# Nanobody substitutions against a SPOR domain-containing protein

The target is a SPOR domain-containing protein: MADWIQDGGHGGTDPGAVAKGNTEKVYTLEAALYVNKRLAEHGIGSDVTRTADTTLAQGARTSTCKKYLKGISHHFNAGGGSGVETIHSIYADGKFEYSIINEFIAAGYPVRPKPVYFKKYGTGDYYYMHRETGACRVTIIEYDFVDGPQSEKIKDKKYREGMYECVVRAICKEEGVPYKPIVQPKPVTAPTSGLYKVQVGAFSQKENADRLAAELKAKGYSTYIVHE

The starting nanobody, numbered sequentially along its chain: QWQLVESGGGLVQAGGSLRLSCTASGFSIEFYRMGWYRQTAGNEREWVAFIRSDGETDYADSVKGRFTISRDNAKNTVYLQMNSLKPEDTAVYYCATKDDDDHSHKIYWGQGTPVTVSS

Backbone model:
């Protein structure tokens, strides 16, 4: 059973922040899928709230997150500012969020002056991702501003992926799992050069991948499972 | 209904000071990010400063050290103290707020208050 849930904020009819050629929903899905894949490569169980550019209602998002012990809601910010910030529930101590920020600092990414905080409304949490997710410890991360000083830099996929790797490293520390740096994919030595491939699913549990592969084989398709 | 009303704009000589005010109604500013933007004719609105609900502030590079954003939650009012004004600061200044919980995506704007800095 997966302990983590990755929530790509917004989606579908909700683009999130849009500015200077940056669209939040695109980057937040990318972040969630990236972190999910990298956690699987570390043997850390993780699922996602959405796998595509789909509209996900507040209640569906939070009901999914309730099933998990820990979660990250991935976002990008707006308002012309600069740097990463993280938001935790009033009931959490913020240590995990500080671990994330420390990874951003070490990697040389801009960081808000007060990059870890909580926000109240009345006696409870302001954000519904904290109020309505039950026992799941949710971190909201705002990676940087779509309209800020780094608005051109964040268009670079490698720049964004470096930010996502900071999150992967923090999760590895939280789980007590040794971090595995990114390596170039080893060239396939089989005679398959020049093949176009279609990935038809991604799962945290091998048995679910095996189930889909068996279904497709029964329909006459050749399948190949990659554990990443 | 959420409203923002700016005041305090006017004509000032270079090197002078102005203090802009933005009074909110329909919501309590203490829970929201409040900001100032400015716009010259034919250009997009340019972010100037914001203040977060916990008091954190940030400024555009062009105004750092000269402008100060502040809030008075009891008066439901945000201020922009503008010192050492330059002709380049001539613009219509807008107060704005954004709902941080981003299902709305709505930025609420004031009507703007014009500032002219003469040389």
């Amino acid at each position: 059973m997966a302990d983590w849930i990755q929530d790509g904020g917004h989606g579908g009819t909700d683009p999130g922040a849009v500015a200077k050629g940056n669209t939040e929903k695109v980057y937040t899905l990318e972040a969630a899928l990236y972190v999910n894949k990298r956690l699987a490569e570390h043997g850390i169980g993780s699922d996602v709230t959405r796998t595509a550019d789909t509209t996900l209602a507040q209640g569906a998002r939070t009901s999914t997150c309730k099933k998990y012990l820990k979660g990250i809601s991935h976002h990008f910010n707006a308002g012309g500012g600069s740097g990463v910030e993280t938001i935790h529930s009033i009931y959490a101590d913020g240590k995990f969020e500080y671990s994330i920020i420390n990874e951003f600092i070490a990697a040389g990414y801009p960081v808000r002056p007060k990059p870890v905080y909580f926000k109240k409304y009345g006696t409870g949490d302001y954000y519904y991702m904290h109020r309505e997710t039950g026992a799941c410890r949710v971190t909201i991360i705002e990676y940087d501003f779509v309209d800020g000083p780094q608005s051109e830099k964040i268009k670079d996929k490698k720049y964004r992926e470096g930010m996502y790797e900071c999150v992967v490293r923090a999760i590895c520390k939280e789980e007590g799992v040794p971090y595995k740096p990114i390596v170039q994919p080893k060239p396939v030595t089989a005679p398959t050069s020049g093949l176009y491939k279609v990935q038809v699913g991604a799962f945290s549990q091998k048995e679910n991948a095996d189930r889909l592969a068996a279904e497709l084989k029964a329909k006459g398709y050749s399948t190949y499972i990659v554990h990443e | 209904q959420w409203q923002l009303v700016e005041s305090g704009g006017g004509l000032v000589q270079a090197g002078g000071s102005l203090r802009l005010s933005c009074t909110a109604s329909g919501f309590s500013i203490e829970f929201y990010r409040m900001g100032w933007y400015r716009q010259t004719a034919g250009n997009e609105r340019e972010w100037v400063a914001f203040i977060r609900s916990d008091g954190e502030t940030d400024y555009a590079d062009s105004v750092k050290g000269r402008f100060t954003i502040s809030r008075d939650n009891a008066k439901n009012t945000v201020y922009l103290q503008m010192n050492s004004l330059k002709p380049e600061d001539t613009a219509v200044y807008y107060c704005a707020t954004k709902d941080d919980d981003d299902h709305s995506h709505k930025i609420y704007w004031g009507q703007g208050t014009p500032v002219t800095v003469s040389s």

All structures and binding effects described here are computed predictions, not measurements.

## 1. Asp58 to Asn

With Asn replacing Asp58 in the binder's CDR2, the target is predicted to be engaged worse than by the starting design. Asp58 lies against target Arg112 and forms a salt bridge with it, whereas the mutant has no reliable pose. Asn keeps the shape but drops the charge, so losing the ion pair is the likely cost. The starting sequence remains the working design.

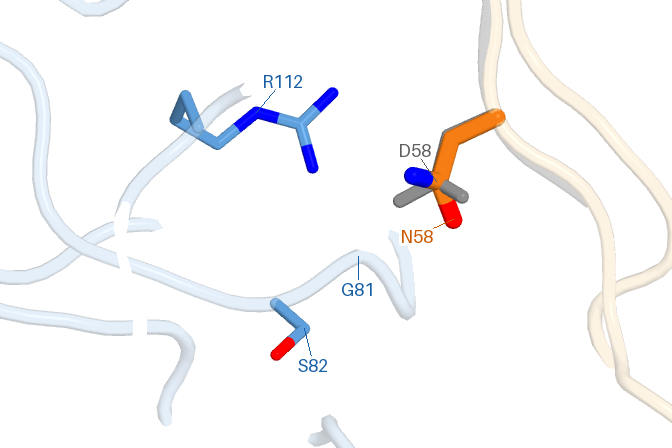
Asp58 to Asn, overlaid on the earlier pose, with the old side chain gray, the new one orange, and target Gly81, Ser82 and Arg112 blue. Only one of the repeated predictions is pictured each time, with dashes for its possible hydrogen bonds; the text counts only contacts that most of the models share.

## 2. Phe31 to Asp

Changing Phe31 to Asp in CDR1 is predicted to stabilize the complex. Both residues touch target Tyr121 and hydrogen-bond through their backbone to target Lys119, so the contacts don't explain the gain. A smaller, acidic side chain may simply suit this lysine-bearing loop. Asp31 is carried forward.

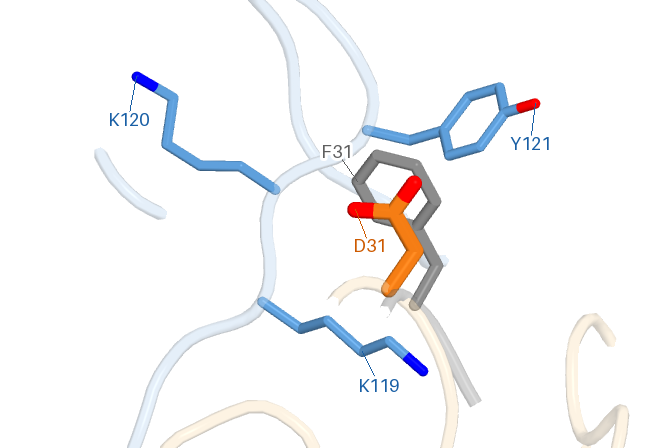
Phe31 to Asp beside target Lys119, Lys120 and Tyr121.

## 3. Gly55 to Pro

Under Gly55 to Pro, predicted binding is far worse. This CDR2 glycine has no consistent target contact, yet the mutant cannot be placed with confidence. Proline restricts the backbone and may distort the turn between binder Arg52 and Glu56, both of which contact the target. Gly55 stays.

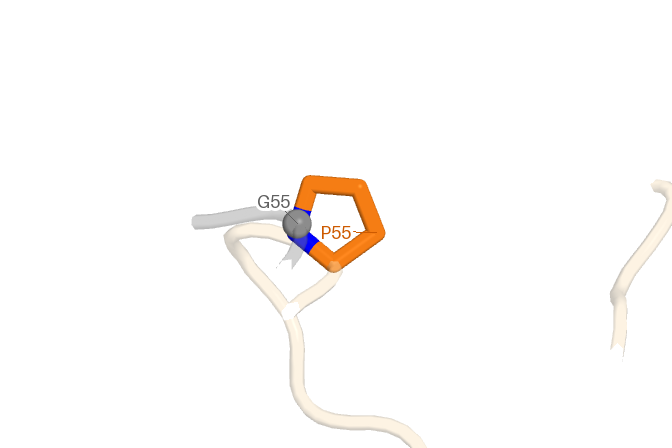
Gly55 to Pro, with no target residue near enough to draw.

## 4. Asp101 to Leu

With Leu replacing Asp101 in CDR3, the target is expected to be engaged about as well as by the working design. Either residue rests against target Tyr126 and makes a backbone hydrogen bond to it. Neither contact needs a carboxylate, which may explain the tolerance. Asp101 is retained.

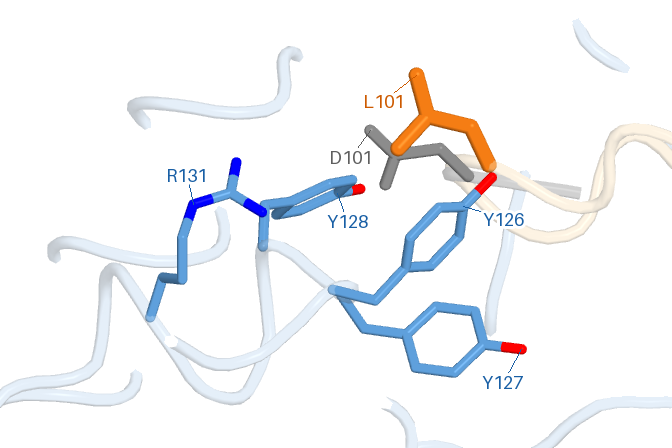
Asp101 to Leu near target Tyr126, Tyr127, Tyr128 and Arg131.

## 5. Asp31 to Ser

The computed outcome of Asp31 to Ser is a more stable complex. Ser31 keeps the backbone hydrogen bond to target Lys119, adds a bond to the backbone of target Lys120, and packs against target Tyr126 instead of Tyr121. Elsewhere, binder Arg33 gains a hydrogen bond to target Asn77, and binder Trp47 gains one to the backbone of target Gly79. The compact hydroxyl side chain probably allows a closer fit. Ser31 joins the working design.

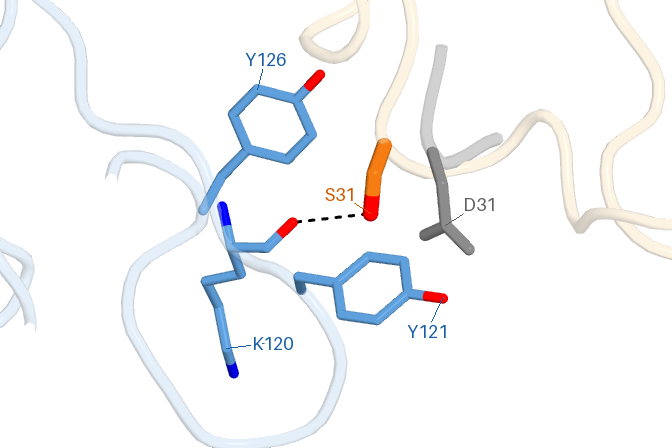
Asp31 to Ser with target Lys120, Tyr121 and Tyr126.

## 6. Ser53 to Gly

With Ser53 changed to Gly in CDR2, modelled binding is far worse. Ser53 only grazes target Lys119 and the mutant has no trustworthy pose, so contacts don't account for a loss this large. Glycine might make the loop too flexible. Ser53 is kept.

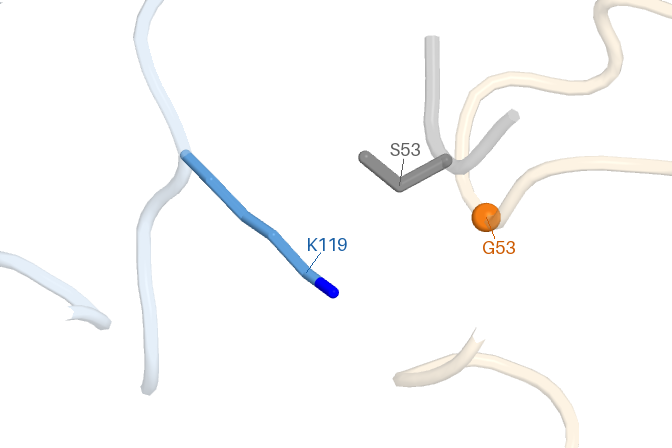
Ser53 to Gly next to target Lys119.

## 7. Arg52 to Tyr

With Tyr in place of Arg52, predicted engagement falls far below that of the working design. This CDR2 arginine, although close to the like-charged target Arg112, forms a salt bridge with Glu85 on a target strand. It also hydrogen-bonds to the backbone of target Lys114 and leans on target Tyr117. The mutant gives no dependable pose, plausibly because a neutral, rigid ring cannot reproduce those polar contacts. Arg52 stays.

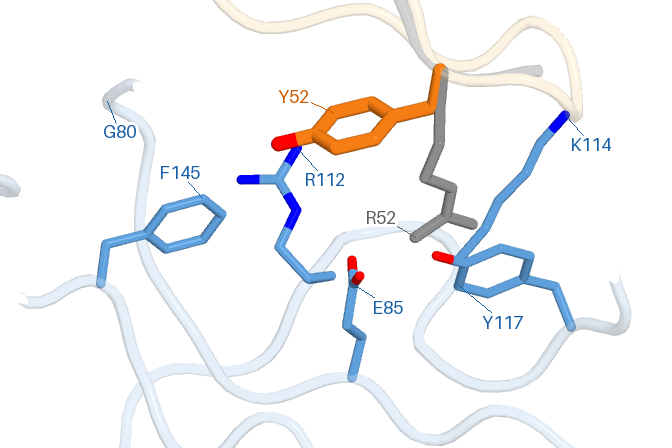
Arg52 to Tyr, overlaid on the earlier pose, among target Glu85, Arg112, Lys114 and Tyr117.

## 8. Arg52 to Thr

Arg52 to Thr is predicted to destabilize the complex severely. Again, no convincing pose emerges. Thr is uncharged and probably too short to reach target Glu85 or Tyr117. Since both a large and a small neutral residue fare badly, the position seems to need arginine's charge and reach, and Arg52 is retained.

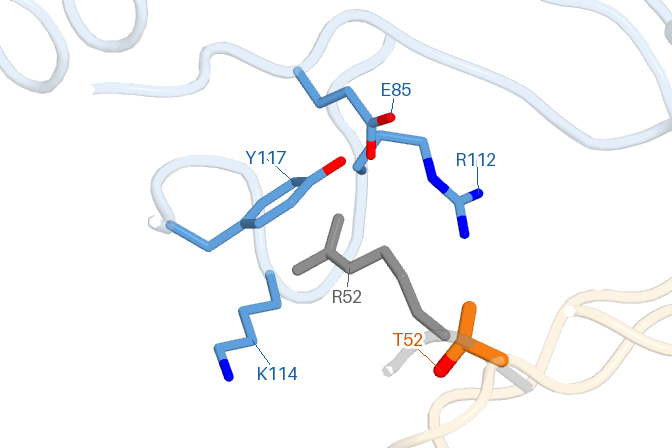
Arg52 to Thr with target Glu85, Arg112, Lys114 and Tyr117.

## 9. Ser31 to Gln

Under Ser31 to Gln, binding is expected to be worse. Gln31 keeps the backbone bond to target Lys119 but loses serine's contacts with target Lys120 and Tyr126. Binder Tyr32 also comes off Tyr126, and binder Asp101 loses its bond to the backbone of target Tyr128. Taken with Phe and Asp, this suggests that a small side chain fits best, and Ser31 stays.

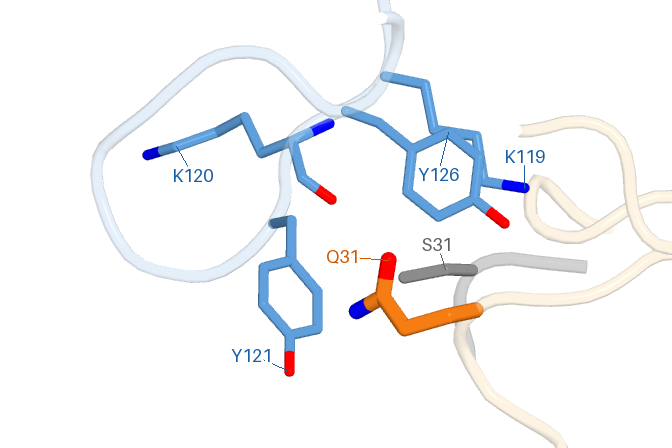
Ser31 to Gln beside target Lys119, Lys120, Tyr121 and Tyr126.

## 10. Asp58 to Thr

With Thr replacing Asp58, the target is predicted to be engaged far worse than by the working design. The mutant's placement is uncertain. Thr cannot form the salt bridge to target Arg112, and its branching near the backbone may add a steric cost. Asp58 remains.

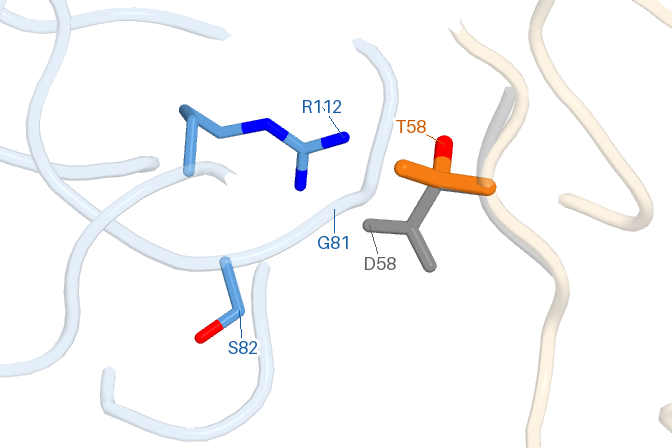
Asp58 to Thr, overlaid on the earlier pose, near target Gly81, Ser82 and Arg112.

## 11. Asp58 to Glu

The modelled outcome of Asp58 to Glu is a much less stable complex. No reliable pose is found even though the charge is preserved. The extra methylene presumably puts the carboxylate out of position for target Arg112, so length appears to matter along with charge. Asp58 is kept.

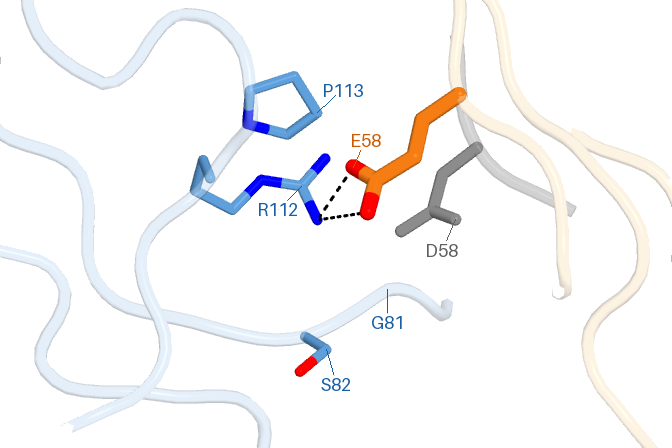
Asp58 to Glu with target Gly81, Ser82, Arg112 and Pro113.

## 12. Glu56 to Trp

Under Glu56 to Trp in CDR2, computed binding is far worse. Despite sitting near the acidic target Glu85, Glu56 fits along target Arg112, Pro113 and Lys114, forming a salt bridge with the arginine and a hydrogen bond to the lysine's backbone. The mutant cannot be positioned reliably, and a bulky neutral indole likely disrupts this network. Glu56 stays.

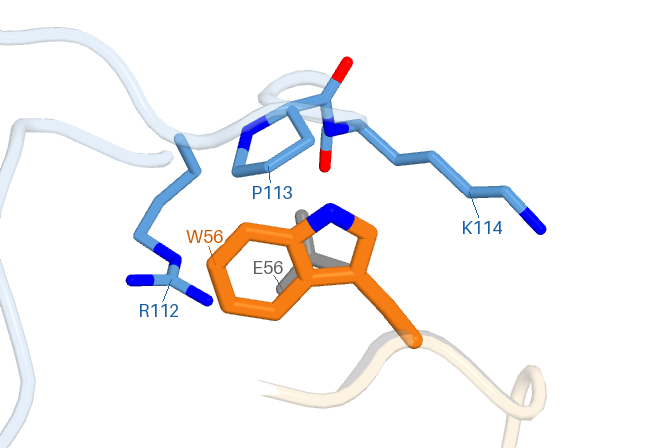
Glu56 to Trp, overlaid on the earlier pose, against target Arg112, Pro113 and Lys114.

## 13. Asp101 to Arg

With Arg replacing Asp101, the target is predicted to be engaged far better than by the working design. Before the substitution, Asp101 touches target Tyr126, Tyr127 and Tyr128, bonds to the Tyr128 backbone and pairs with target Arg131. Arg101 instead lies against target Tyr121 and Tyr126 and makes a backbone-to-backbone hydrogen bond with Tyr128. Binder Phe50 also gains contact with target Gly81, and the backbone of binder His103 bonds to target Gln58.

Trading a salt bridge for a like charge near Arg131 looks costly. However, arginine's long chain and flat cationic head suit aromatic rings, and that packing, with the gains elsewhere, may outweigh the repulsion. Arg101 is carried forward.

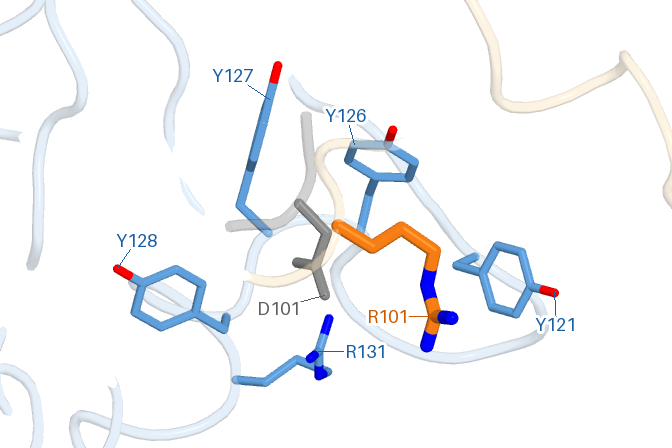
Asp101 to Arg among target Tyr121, Tyr126, Tyr127, Tyr128 and Arg131.

## 14. Phe50 to Leu

Phe50 to Leu in CDR2 is expected to destabilize the complex. Phe50 sits against target Gly81, Arg112 and Phe145, while Leu only brushes target Gly79, Gly80 and Arg112. Binder Ser31 picks up target Tyr121 but loses its backbone bond to target Lys119, and binder Thr57 loses its backbone bond to Arg112. Leucine apparently underfills the space, so Phe50 stays.

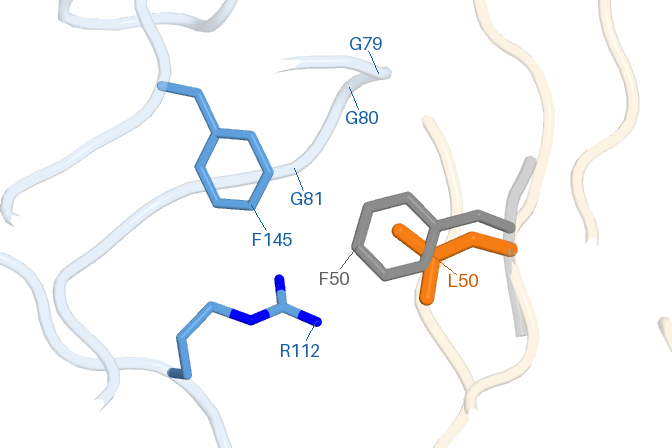
Phe50 to Leu with target Gly79, Gly80, Gly81, Arg112 and Phe145.

## 15. Glu56 to Trp alongside Arg101

Under Glu56 to Trp, now with Arg101 in the binder, predicted binding is again far worse. Glu56 holds the same contacts with target Arg112, Pro113 and Lys114, and the mutant again lacks a credible pose. The change in CDR3 does not seem to compensate for disrupting CDR2. Glu56 is retained.

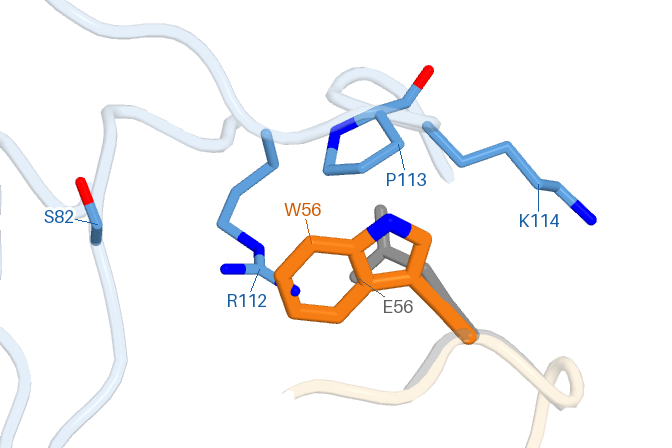
Glu56 to Trp, overlaid on the earlier pose, near target Ser82, Arg112, Pro113 and Lys114.

## 16. Glu56 to Gln

With Gln replacing Glu56, modelled engagement is far worse than for the working design. Gln56 still touches target Lys114 but loses the hydrogen bond there, the salt bridge to target Arg112 and the remaining packing. Binder Thr57 loses its bond to Arg112, and binder Phe50 leaves target Gly81. Binder Ser31 gains contact with target Tyr121 and binder Arg52 no longer sits close to Arg112, but these changes appear insufficient. Since Gln is nearly the size of Glu, charge is probably what matters. Glu56 stays.

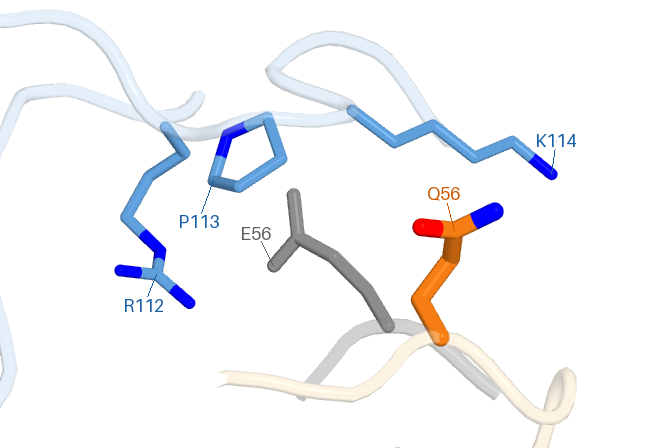
Glu56 to Gln beside target Arg112, Pro113 and Lys114.

## What the predictions favor

The best design carries Phe31 to Ser and Asp101 to Arg, has a confidently modelled interface, and is predicted to bind far better than the start: QWQLVESGGGLVQAGGSLRLSCTASGFSIESYRMGWYRQTAGNEREWVAFIRSDGETDYADSVKGRFTISRDNAKNTVYLQMNSLKPEDTAVYYCATKDDRDHSHKIYWGQGTPVTVSS

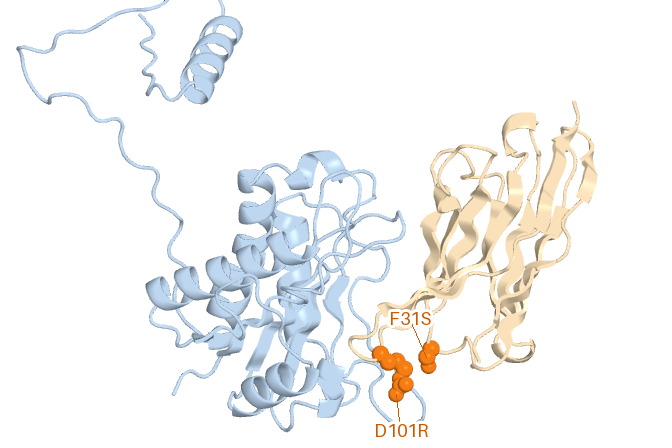
The final complex, with the target pale blue, the binder pale orange and side chains that differ from the start as orange spheres.

The predictions favor a precisely charged CDR2, with Arg52 facing target Glu85, and Glu56 and the shorter Asp58 both pairing with target Arg112. Beside them, aromatic Phe50 is preferred to leucine. At the target loop spanning Lys119 to Tyr126, they favor a small hydrogen-bonding serine at binder position 31 and an arginine at 101 that lies against the tyrosines.

They argue against neutralizing binder positions 52, 56 or 58, lengthening Asp58, or adding bulk at 31. They also disfavor proline at 55 and glycine at 53, where the original residues make little or no target contact but probably maintain the shape of CDR2.